The target is a TIGR04076 family protein from the TACK group: MYKVKATVVKMEGKCPYHKKGDYIEVEDDLLTIPDGKKVCIWSLSSLLPFLSAVQRKHDEPSDWLSDVDYIQCPDSSVEVLWEIKKTPV

The starting antibody Fv, numbered sequentially along each chain: VH: QVQLVQSGAEVKKPGSSVKVSCKASGGTSRYYTISWVRQAPGQGLEWMGGIDSRYGKINYAQKFQGRVTITADESTSTAYMELSSLRSEDTAVYYCARTYFNPSDGAFWGQGTLVTVSS VL: DIVMTQSPDSLAVSLGERATINCKSSQSEDDADYYDMDIAWYQQKPGQPPKLLIYWDDHRLSGVPDRFSGSGSGTDFTLTISSLQAEDVAVYYCQQEYDDYYTFGQGTKVEIK

Backbone model:
Amino acid sequence: MYKVKATVVKMEGKCPYHKKGDYIEVEDDLLTIPDGKKVCIWSLSSLLPFLSAVQRKHDEPSDWLSDVDYIQCPDSSVEVLWEIKKTPV
Amino acid sequence: QVQLVQSGAEVKKPGSSVKVSCKASGGTSRYYTISWVRQAPGQGLEWMGGIDSRYGKINYAQKFQGRVTITADESTSTAYMELSSLRSEDTAVYYCARTYFNPSDGAFWGQGTLVTVSS
Amino acid sequence: DIVMTQSPDSLAVSLGERATINCKSSQSEDDADYYDMDIAWYQQKPGQPPKLLIYWDDHRLSGVPDRFSGSGSGTDFTLTISSLQAEDVAVYYCQQEYDDYYTFGQGTKVEIK
Repeated sequence: MYKVKATVVKMEGKCPYHKKGDYIEVEDDLLTIPDGKKVCIWSLSSLLPFLSAVQRKHDEPSDWLSDVDYIQCPDSSVEVLWEIKKTPV
Repeated sequence: QVQLVQSGAEVKKPGSSVKVSCKASGGTSRYYTISWVRQAPGQGLEWMGGIDSRYGKINYAQKFQGRVTITADESTSTAYMELSSLRSEDTAVYYCARTYFNPSDGAFWGQGTLVTVSS
Repeated sequence: DIVMTQSPDSLAVSLGERATINCKSSQSEDDADYYDMDIAWYQQKPGQPPKLLIYWDDHRLSGVPDRFSGSGSGTDFTLTISSLQAEDVAVYYCQQEYDDYYTFGQGTKVEIK
């Protein structure tokens, strides 16, 4: 099992909600957002399909879930890019 | 730990070209950029251009557009910078640097390659 | 092209005192408010390649002493060394990233007074 951290690492234009360095974490199927912070629902919609799945170890050589390093917000006007990092727990 | 090793010093005549290599060892599978930065004697740092590892996108500083060519060979983990039509003003130390989209992963610089342009 | 202008060009500071280096981008204030600016600070000692200290304006890289801090917004940015040490004698560069293009300031030499 992994603790998963998603961090904003790149964007085009000015996002009204996020800046580089903003992050969220998932551990034990629980989403944690730093105190007093919020997450844009559009970015979250792109992250959710992957966050639970990438907590788990994927041992098959062709499993594309082991290669998910970046997820982009669907708002093409700002193109917020989230980096996925996993640490063993 | 990422280590970048550059090719050795070169002495060139005006009007010729130089090609500097930058070989990486170590590091992660995370996408990165290789930048080329030069520093003339007693002068500051000057970004020349870079190539990203994800799509091979190349960007050149306007000053060097048309004279610099940046390439990479993934199979040997080696990036290259070629500067043509050399002039005495191009005498400098040339650095390669590897940076990540998340800079907390570090920034790694080669040892530098002295290129001397003289008659 | 964007020009990064540092001030001062050189700075002499007594051991244990505060050193402050300013960096200004030539990008318009309207564009700086609209586009995400990405300022980094580098330290370079003679005969060595540059070393990253600060990224994303104010984030300190792991292993960099906490006496180094970055601040600023818009087009005006600052590197502060809260208590100068002998090993901090170096040239310091700000660097702006914009749309995958990079520009360095001209550098600021920091010396012991």

All structures and binding changes here come from a model's predictions, and none is measured.

Q: Does binding get better or worse with heavy-chain Tyr31 to Trp and heavy-chain Tyr55 to Lys?

A: Better, the model predicts, and this mutant becomes the working design. Trp31 keeps the tyrosine's contact with target Tyr70, adds a backbone hydrogen bond to it and reaches target Leu81. Position 55 has no steady contact before or after. The larger ring may suit this hydrophobic patch, but nearby contacts shift too, and neither edit can take sole credit.

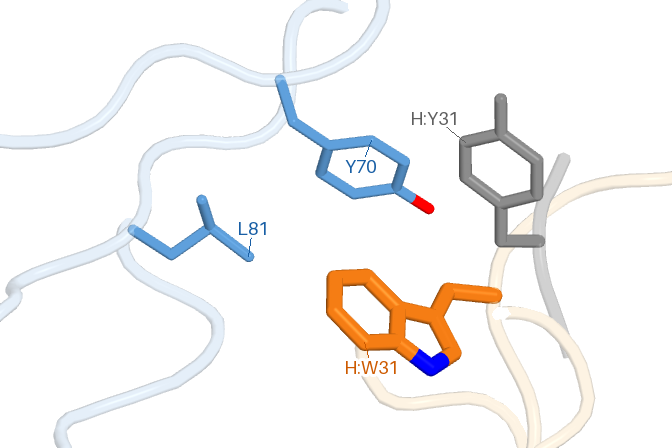
Heavy-chain Tyr31 to Trp beside target Tyr70 and Leu81, with the old side chain gray, the new one orange and target residues blue. Only one of the repeated predictions is pictured each time, with dashes for its possible hydrogen bonds; only those that persist from model to model count as bonds in the text.

Q: Suppose we change light-chain Asp36 to Asn and light-chain Glu97 to Leu. Is that an upgrade?

A: No, a large predicted downgrade. Asp36 rests against target Met11 and Lys19 and hydrogen-bonds to the backbone of target Lys20, while Glu97 forms a salt bridge with that same lysine. The model cannot place the mutant reliably, perhaps because a lysine-rich patch loses two acidic partners.

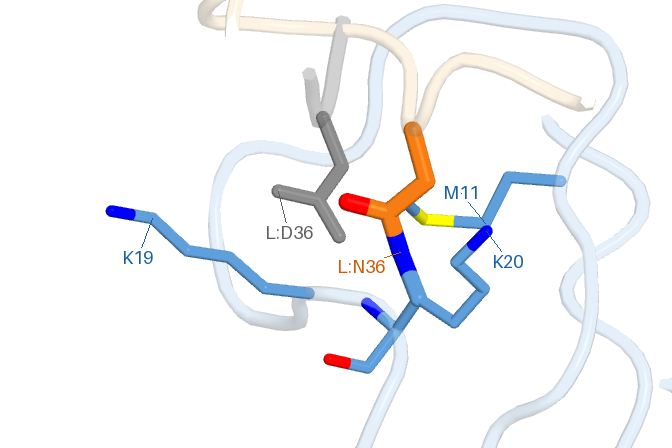
Light-chain Asp36 to Asn near target Met11, Lys19 and Lys20.

Q: Gain, loss or neutral: heavy-chain Arg30 to Lys with heavy-chain Asn102 to Leu?

A: A large predicted loss. Arg30 lies against target Glu83 and Lys85, and Asn102 touches target Val9 while hydrogen-bonding to target Glu83. Lysine preserves arginine's charge, but leucine's side chain cannot make asparagine's hydrogen bond. That may matter, though there is no trustworthy complex to inspect.

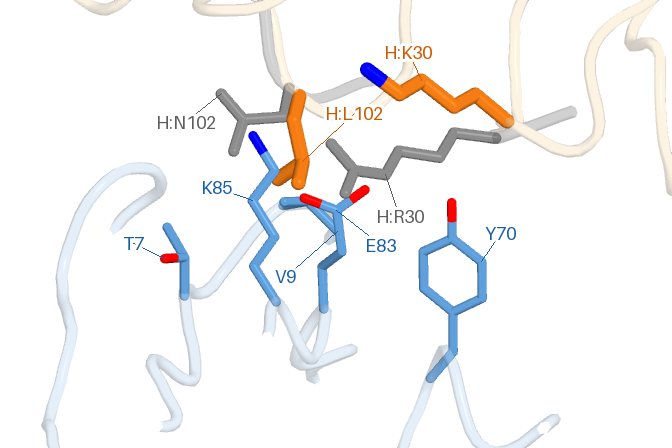
Heavy-chain Arg30 to Lys and Asn102 to Leu, laid onto the earlier pose near target Val9, Glu83 and Lys85.

Q: With heavy-chain Trp31 to Tyr and light-chain Asp99 to Asn, would the antibody's grip change?

A: No, its predicted grip stays about the same, and the working design stands. Tyr31 keeps the tryptophan's interactions with target Tyr70 but lets go of target Leu81. Asp99 has no steady partner, and Asn99 only grazes target Glu12 and Gly13. Heavy-chain Phe101 regains target Val9, which may help offset the lost contact.

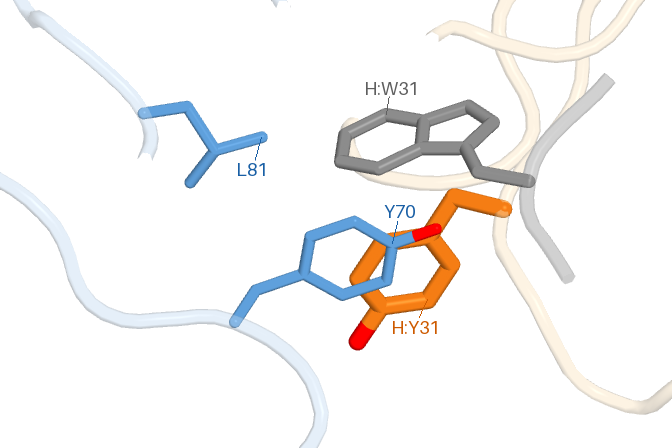
Heavy-chain Trp31 to Tyr beside target Tyr70 and Leu81.

Q: Should light-chain Asp36 to Gln with light-chain Asp100 to Tyr count as a gain-of-binding mutant?

A: No, predicted binding falls sharply, and the complex becomes uncertain. Glutamine is longer than the aspartate that fits against the backbone of target Lys20, and tyrosine cannot replace the salt bridge from Asp100 to target Lys10. Either fit or lost charge could be responsible.

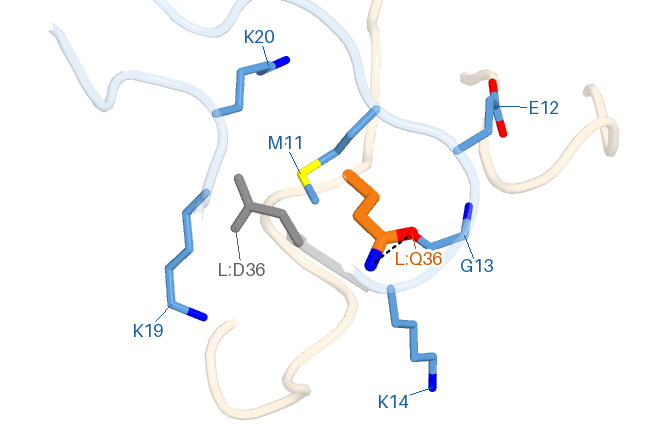
Light-chain Asp36 to Gln near target Met11, Lys14, Lys19 and Lys20.

Q: Is binding better or worse with heavy-chain Trp31 to Glu and light-chain Asp100 to His?

A: Far worse in the prediction, and the antibody sits differently. Where Trp31 covers target Tyr70 and Leu81, Glu31 ends up near target Glu79, a likely repulsion. His100 gives up the salt bridge to target Lys10 and hydrogen-bonds to target Glu12 instead.

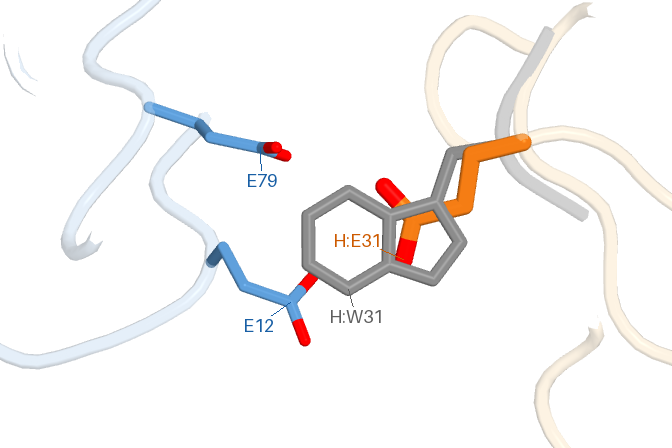
Heavy-chain Trp31 to Glu, with the old binder laid onto the new pose and target Glu12 and Glu79 drawn.

Q: Would light-chain Asp36 to Pro plus light-chain Asp100 to Asn be an upgrade?

A: No, a steep computed downgrade, with no dependable binding arrangement. Proline restricts the loop and lacks a side-chain partner for the backbone of target Lys20. Asparagine keeps roughly the shape of Asp100 but drops the charge that pairs with target Lys10. Either change could be costly.

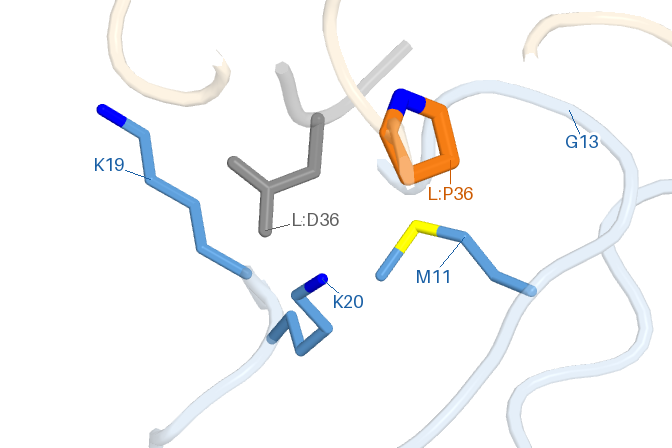
Light-chain Asp36 to Pro near target Met11, Gly13, Lys19 and Lys20.

Q: How would you label heavy-chain Asp105 to Met with light-chain Tyr35 to Asn: gain, loss or neutral?

A: A large modelled loss. Asp105 sits near a like charge, target Glu83, but also forms a salt bridge with target Lys85. Tyr35 leans on target Gly13 and Lys14. The mutant's placement is unclear, but losing the bridge and the ring plausibly outweighs any relief from repulsion.

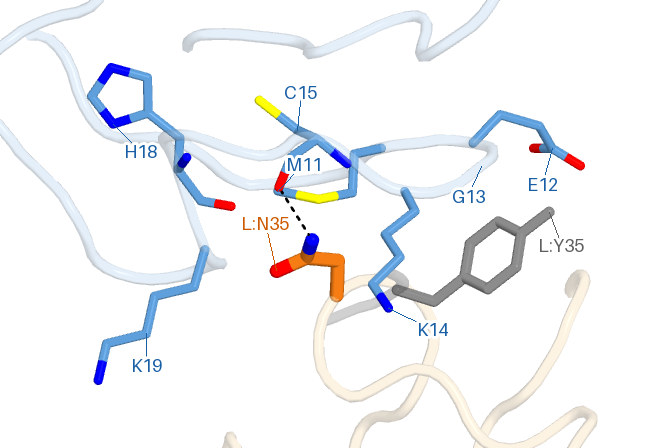
Light-chain Tyr35 to Asn near target Gly13, Lys14, Cys15 and Lys19.

Q: With heavy-chain Trp31 to Tyr and light-chain Trp56 to Gln, would the grip change?

A: Yes, it is predicted to tighten, and both edits enter the working design. This time Tyr31 holds both target Tyr70 and Leu81. Trp56 covers target Thr7, Val9, Lys20 and Gly21, whereas Gln56 merely brushes the last two, so the edited sites do not explain the gain. Changes elsewhere may help: heavy-chain Arg30 recovers a salt bridge to target Asp69, and heavy-chain Arg54 now meets target Gln72 and Leu81.

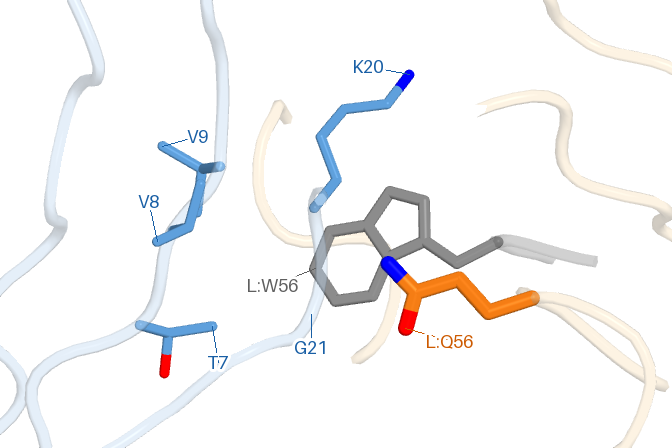
Light-chain Trp56 to Gln beside target Thr7, Val9, Lys20 and Gly21.

Q: Do heavy-chain Asn102 to Gln and light-chain Asp36 to Pro make a gain-of-binding mutant?

A: No, expected binding drops steeply, and no convincing complex emerges. Glutamine keeps the amide of Asn102, but its extra length may spoil the fit against target Val9 and Glu83. Proline also removes the salt bridge that Asp36 now makes with target Lys20, so the cause is unresolved.

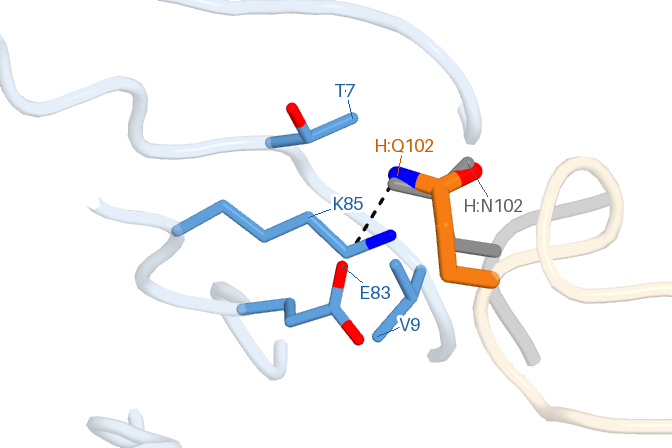
Heavy-chain Asn102 to Gln near target Thr7, Val9, Glu83 and Lys85.

Q: Does binding improve or worsen with heavy-chain Asn102 to His and light-chain Tyr98 to Trp?

A: It is predicted to worsen greatly. His102 still touches target Val9, but its hydrogen bond goes to target Thr7 instead of target Glu83. Trp98 loses the tyrosine's hydrogen bond to target Lys14 and finds no lasting replacement. The original polar pairings seem to suit this surface better.

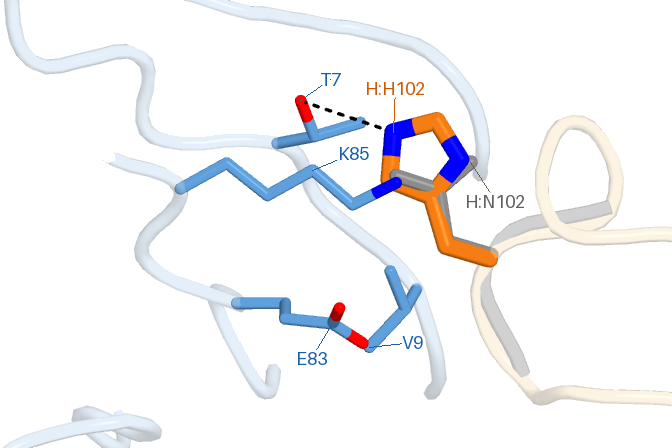
Heavy-chain Asn102 to His near target Thr7, Val9, Glu83 and Lys85.

Q: Suppose we change light-chain Tyr35 to Ile and light-chain Tyr98 to Arg. Is that an upgrade?

A: No, a predicted downgrade. Tyr35 lies along target Lys14 and Lys19 and hydrogen-bonds to the backbone of target Cys15, while Ile35 only skims target Lys19. Arg98 loses the hydrogen bond to target Lys14, and its positive charge is probably unwelcome near these lysines.

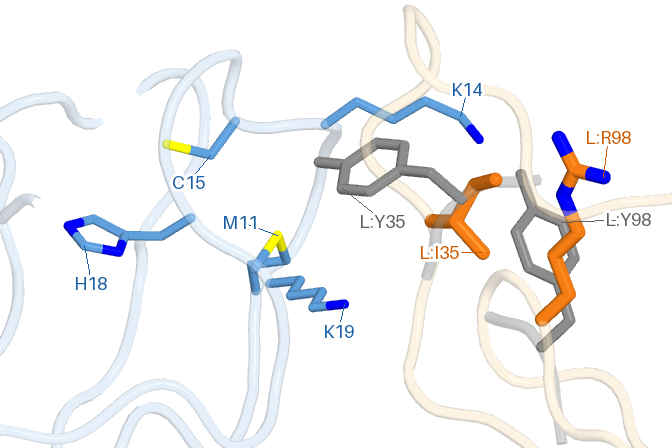
Light-chain Tyr35 to Ile and Tyr98 to Arg near target Lys14, Cys15 and Lys19.

Q: Gain, loss or neutral: heavy-chain Asn102 to Tyr with light-chain Asp36 to Gly?

A: A large computed loss. Tyrosine may be too bulky for the place Asn102 fills by target Val9 and Glu83, and glycine removes the salt bridge to target Lys20. Both explanations rest on the old contacts, since the mutant's position is too uncertain to read.

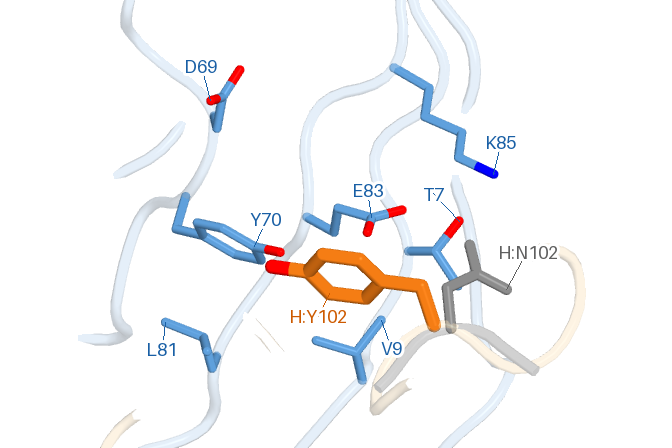
Heavy-chain Asn102 to Tyr, laid onto the earlier pose near target Val9, Tyr70 and Glu83.

Q: With light-chain Gln56 to Asn and light-chain Asp100 to Leu, would the grip change?

A: Yes, the modelled grip loosens. Position 56 hardly reaches the target with either amide. Leu100 still lies against target Lys10 but cannot pair with its charge, which makes the lost salt bridge the likelier cause, although contacts elsewhere also slip.

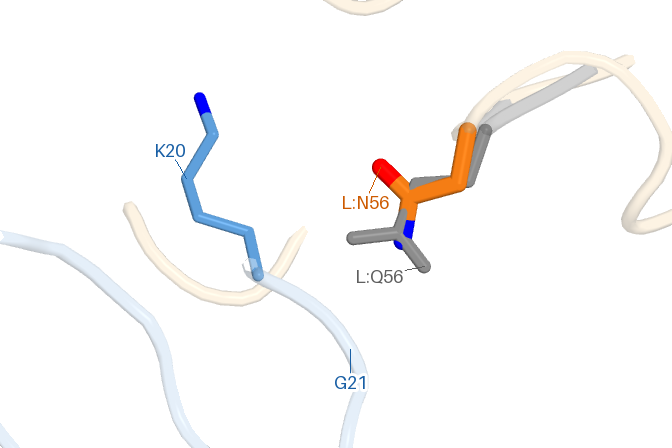
Light-chain Gln56 to Asn beside target Lys20 and Gly21.

Q: Should heavy-chain Arg54 to Ser with light-chain Tyr98 to Pro count as a gain in binding?

A: No, the model predicts a severe loss and settles on no clear complex. Serine is probably too short to copy Arg54, which hydrogen-bonds to target Gln72 and rests on target Leu81. Proline removes the hydrogen bond to target Lys14 and may distort its own loop.

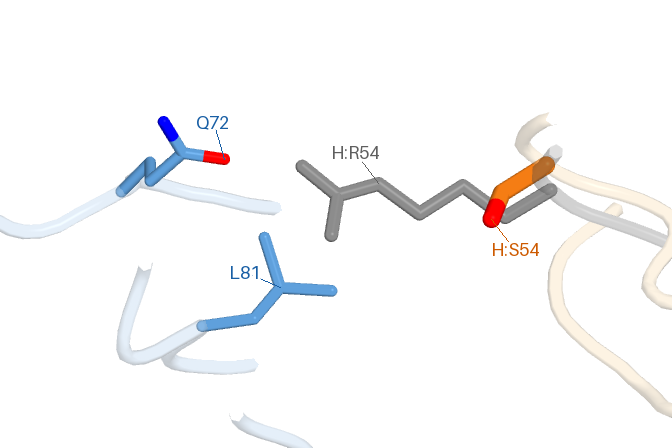
Heavy-chain Arg54 to Ser beside target Gln72 and Leu81.

Q: Is binding better or worse with heavy-chain Arg54 to Leu and heavy-chain Asn102 to Tyr?

A: Far worse, by prediction, with no reliable placement. Leucine could suit target Leu81, but its side chain cannot hydrogen-bond to target Gln72. Tyrosine again puts a large ring where a small amide meets target Val9 and Glu83, so crowding is another possibility.

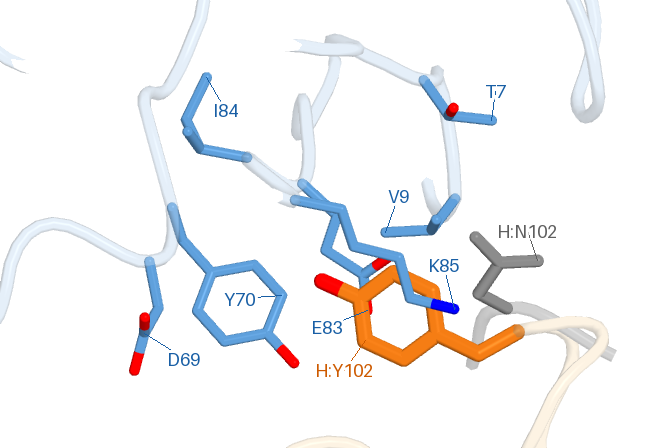
Heavy-chain Asn102 to Tyr, laid onto the earlier pose near target Val9, Glu83 and Lys85.

Q: Would heavy-chain Tyr31 to Val plus light-chain Asp100 to Thr be an upgrade?

A: No, a large downgrade is expected. Val31 keeps the backbone hydrogen bond and contact with target Tyr70, but both it and heavy-chain Phe101 lose target Leu81. Thr100 leaves only a glancing contact in place of the salt bridge to target Lys10. Lost packing and lost charge may both contribute.

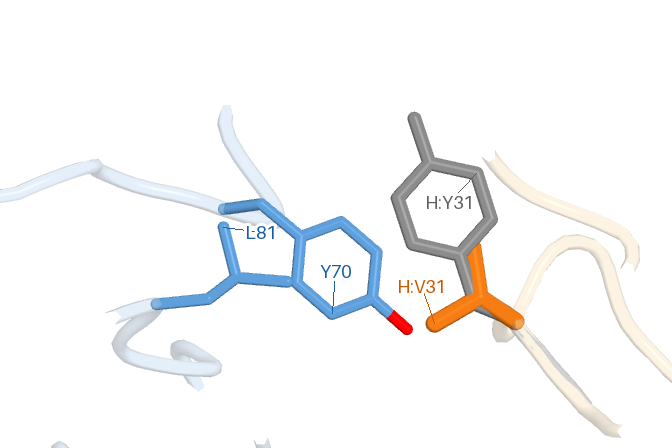
Heavy-chain Tyr31 to Val beside target Tyr70 and Leu81.

Q: Gain, loss or neutral: heavy-chain Arg54 to Tyr with light-chain Gln56 to Trp?

A: A predicted gain, and both edits join the working design. Tyr54 keeps arginine's hydrogen bond to target Gln72 and its contact with target Leu81, using a more rigid side chain. Trp56 spreads over target Thr7, Val9, Lys20 and Gly21, a surface glutamine scarcely reaches. Either could help, but an earlier gain includes removing this same tryptophan, so broader coverage is not a sure explanation.

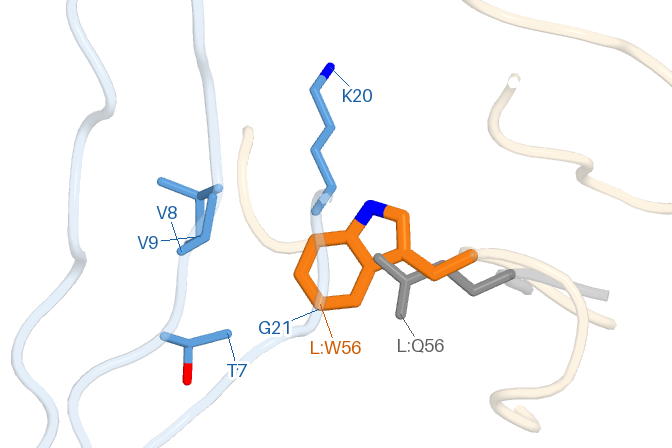
Light-chain Gln56 to Trp beside target Thr7, Val9, Lys20 and Gly21.

That mutant is the best design overall: VH: QVQLVQSGAEVKKPGSSVKVSCKASGGTSRYYTISWVRQAPGQGLEWMGGIDSYKGKINYAQKFQGRVTITADESTSTAYMELSSLRSEDTAVYYCARTYFNPSDGAFWGQGTLVTVSS VL: DIVMTQSPDSLAVSLGERATINCKSSQSEDDADYYDMDIAWYQQKPGQPPKLLIYWDDHRLSGVPDRFSGSGSGTDFTLTISSLQAEDVAVYYCQQEYDDYYTFGQGTKVEIK

Its predicted binding is far better than the starting design's, and its interface is modelled with confidence. Because heavy-chain Tyr31 and light-chain Trp56 have both returned, the only net edits are heavy-chain Arg54 to Tyr and Tyr55 to Lys. In this complex, Lys55 forms a salt bridge with target Glu79.

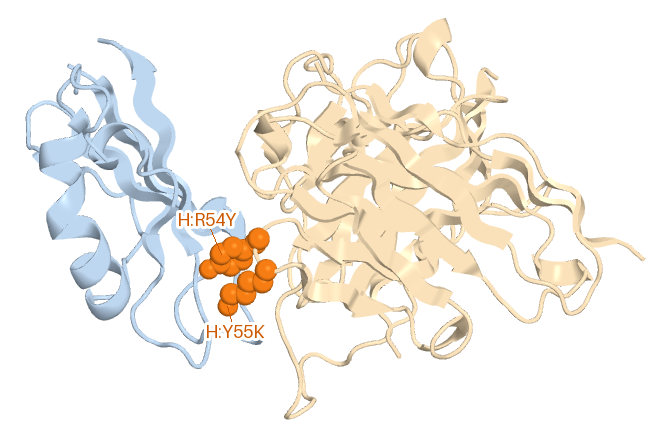
The final complex, with the target pale blue, the binder pale orange and side chains that differ from the start as orange spheres.

So what does this target want? Every mutant carries paired edits, so the preferences at single positions are inferences. On the target strands bearing Val9, Tyr70 and Leu81, the predictions favor aromatic side chains: Tyr or Trp at heavy-chain 31, alongside heavy-chain Phe101. Heavy-chain 54 does best with a residue that can both touch target Leu81 and hydrogen-bond to target Gln72, as Tyr does, with Lys next door at 55. Heavy-chain 102 appears to need the compact amide of Asn against target Val9 and Glu83. Light-chain 56 is more forgiving, with both Trp and Gln appearing in improved designs.

Around the target's lysines, the predictions favor acids: light-chain Asp100 for target Lys10, light-chain Glu97 for target Lys20 and heavy-chain Asp105 for target Lys85. They also favor keeping light-chain Tyr35, Asp36 and Tyr98, although the last two make no steady contact in the final complex. The changes to avoid, as far as the model can tell, are neutralizing those acids, replacing those tyrosines, enlarging heavy-chain Asn102 and putting a small or acidic side chain at heavy-chain 31.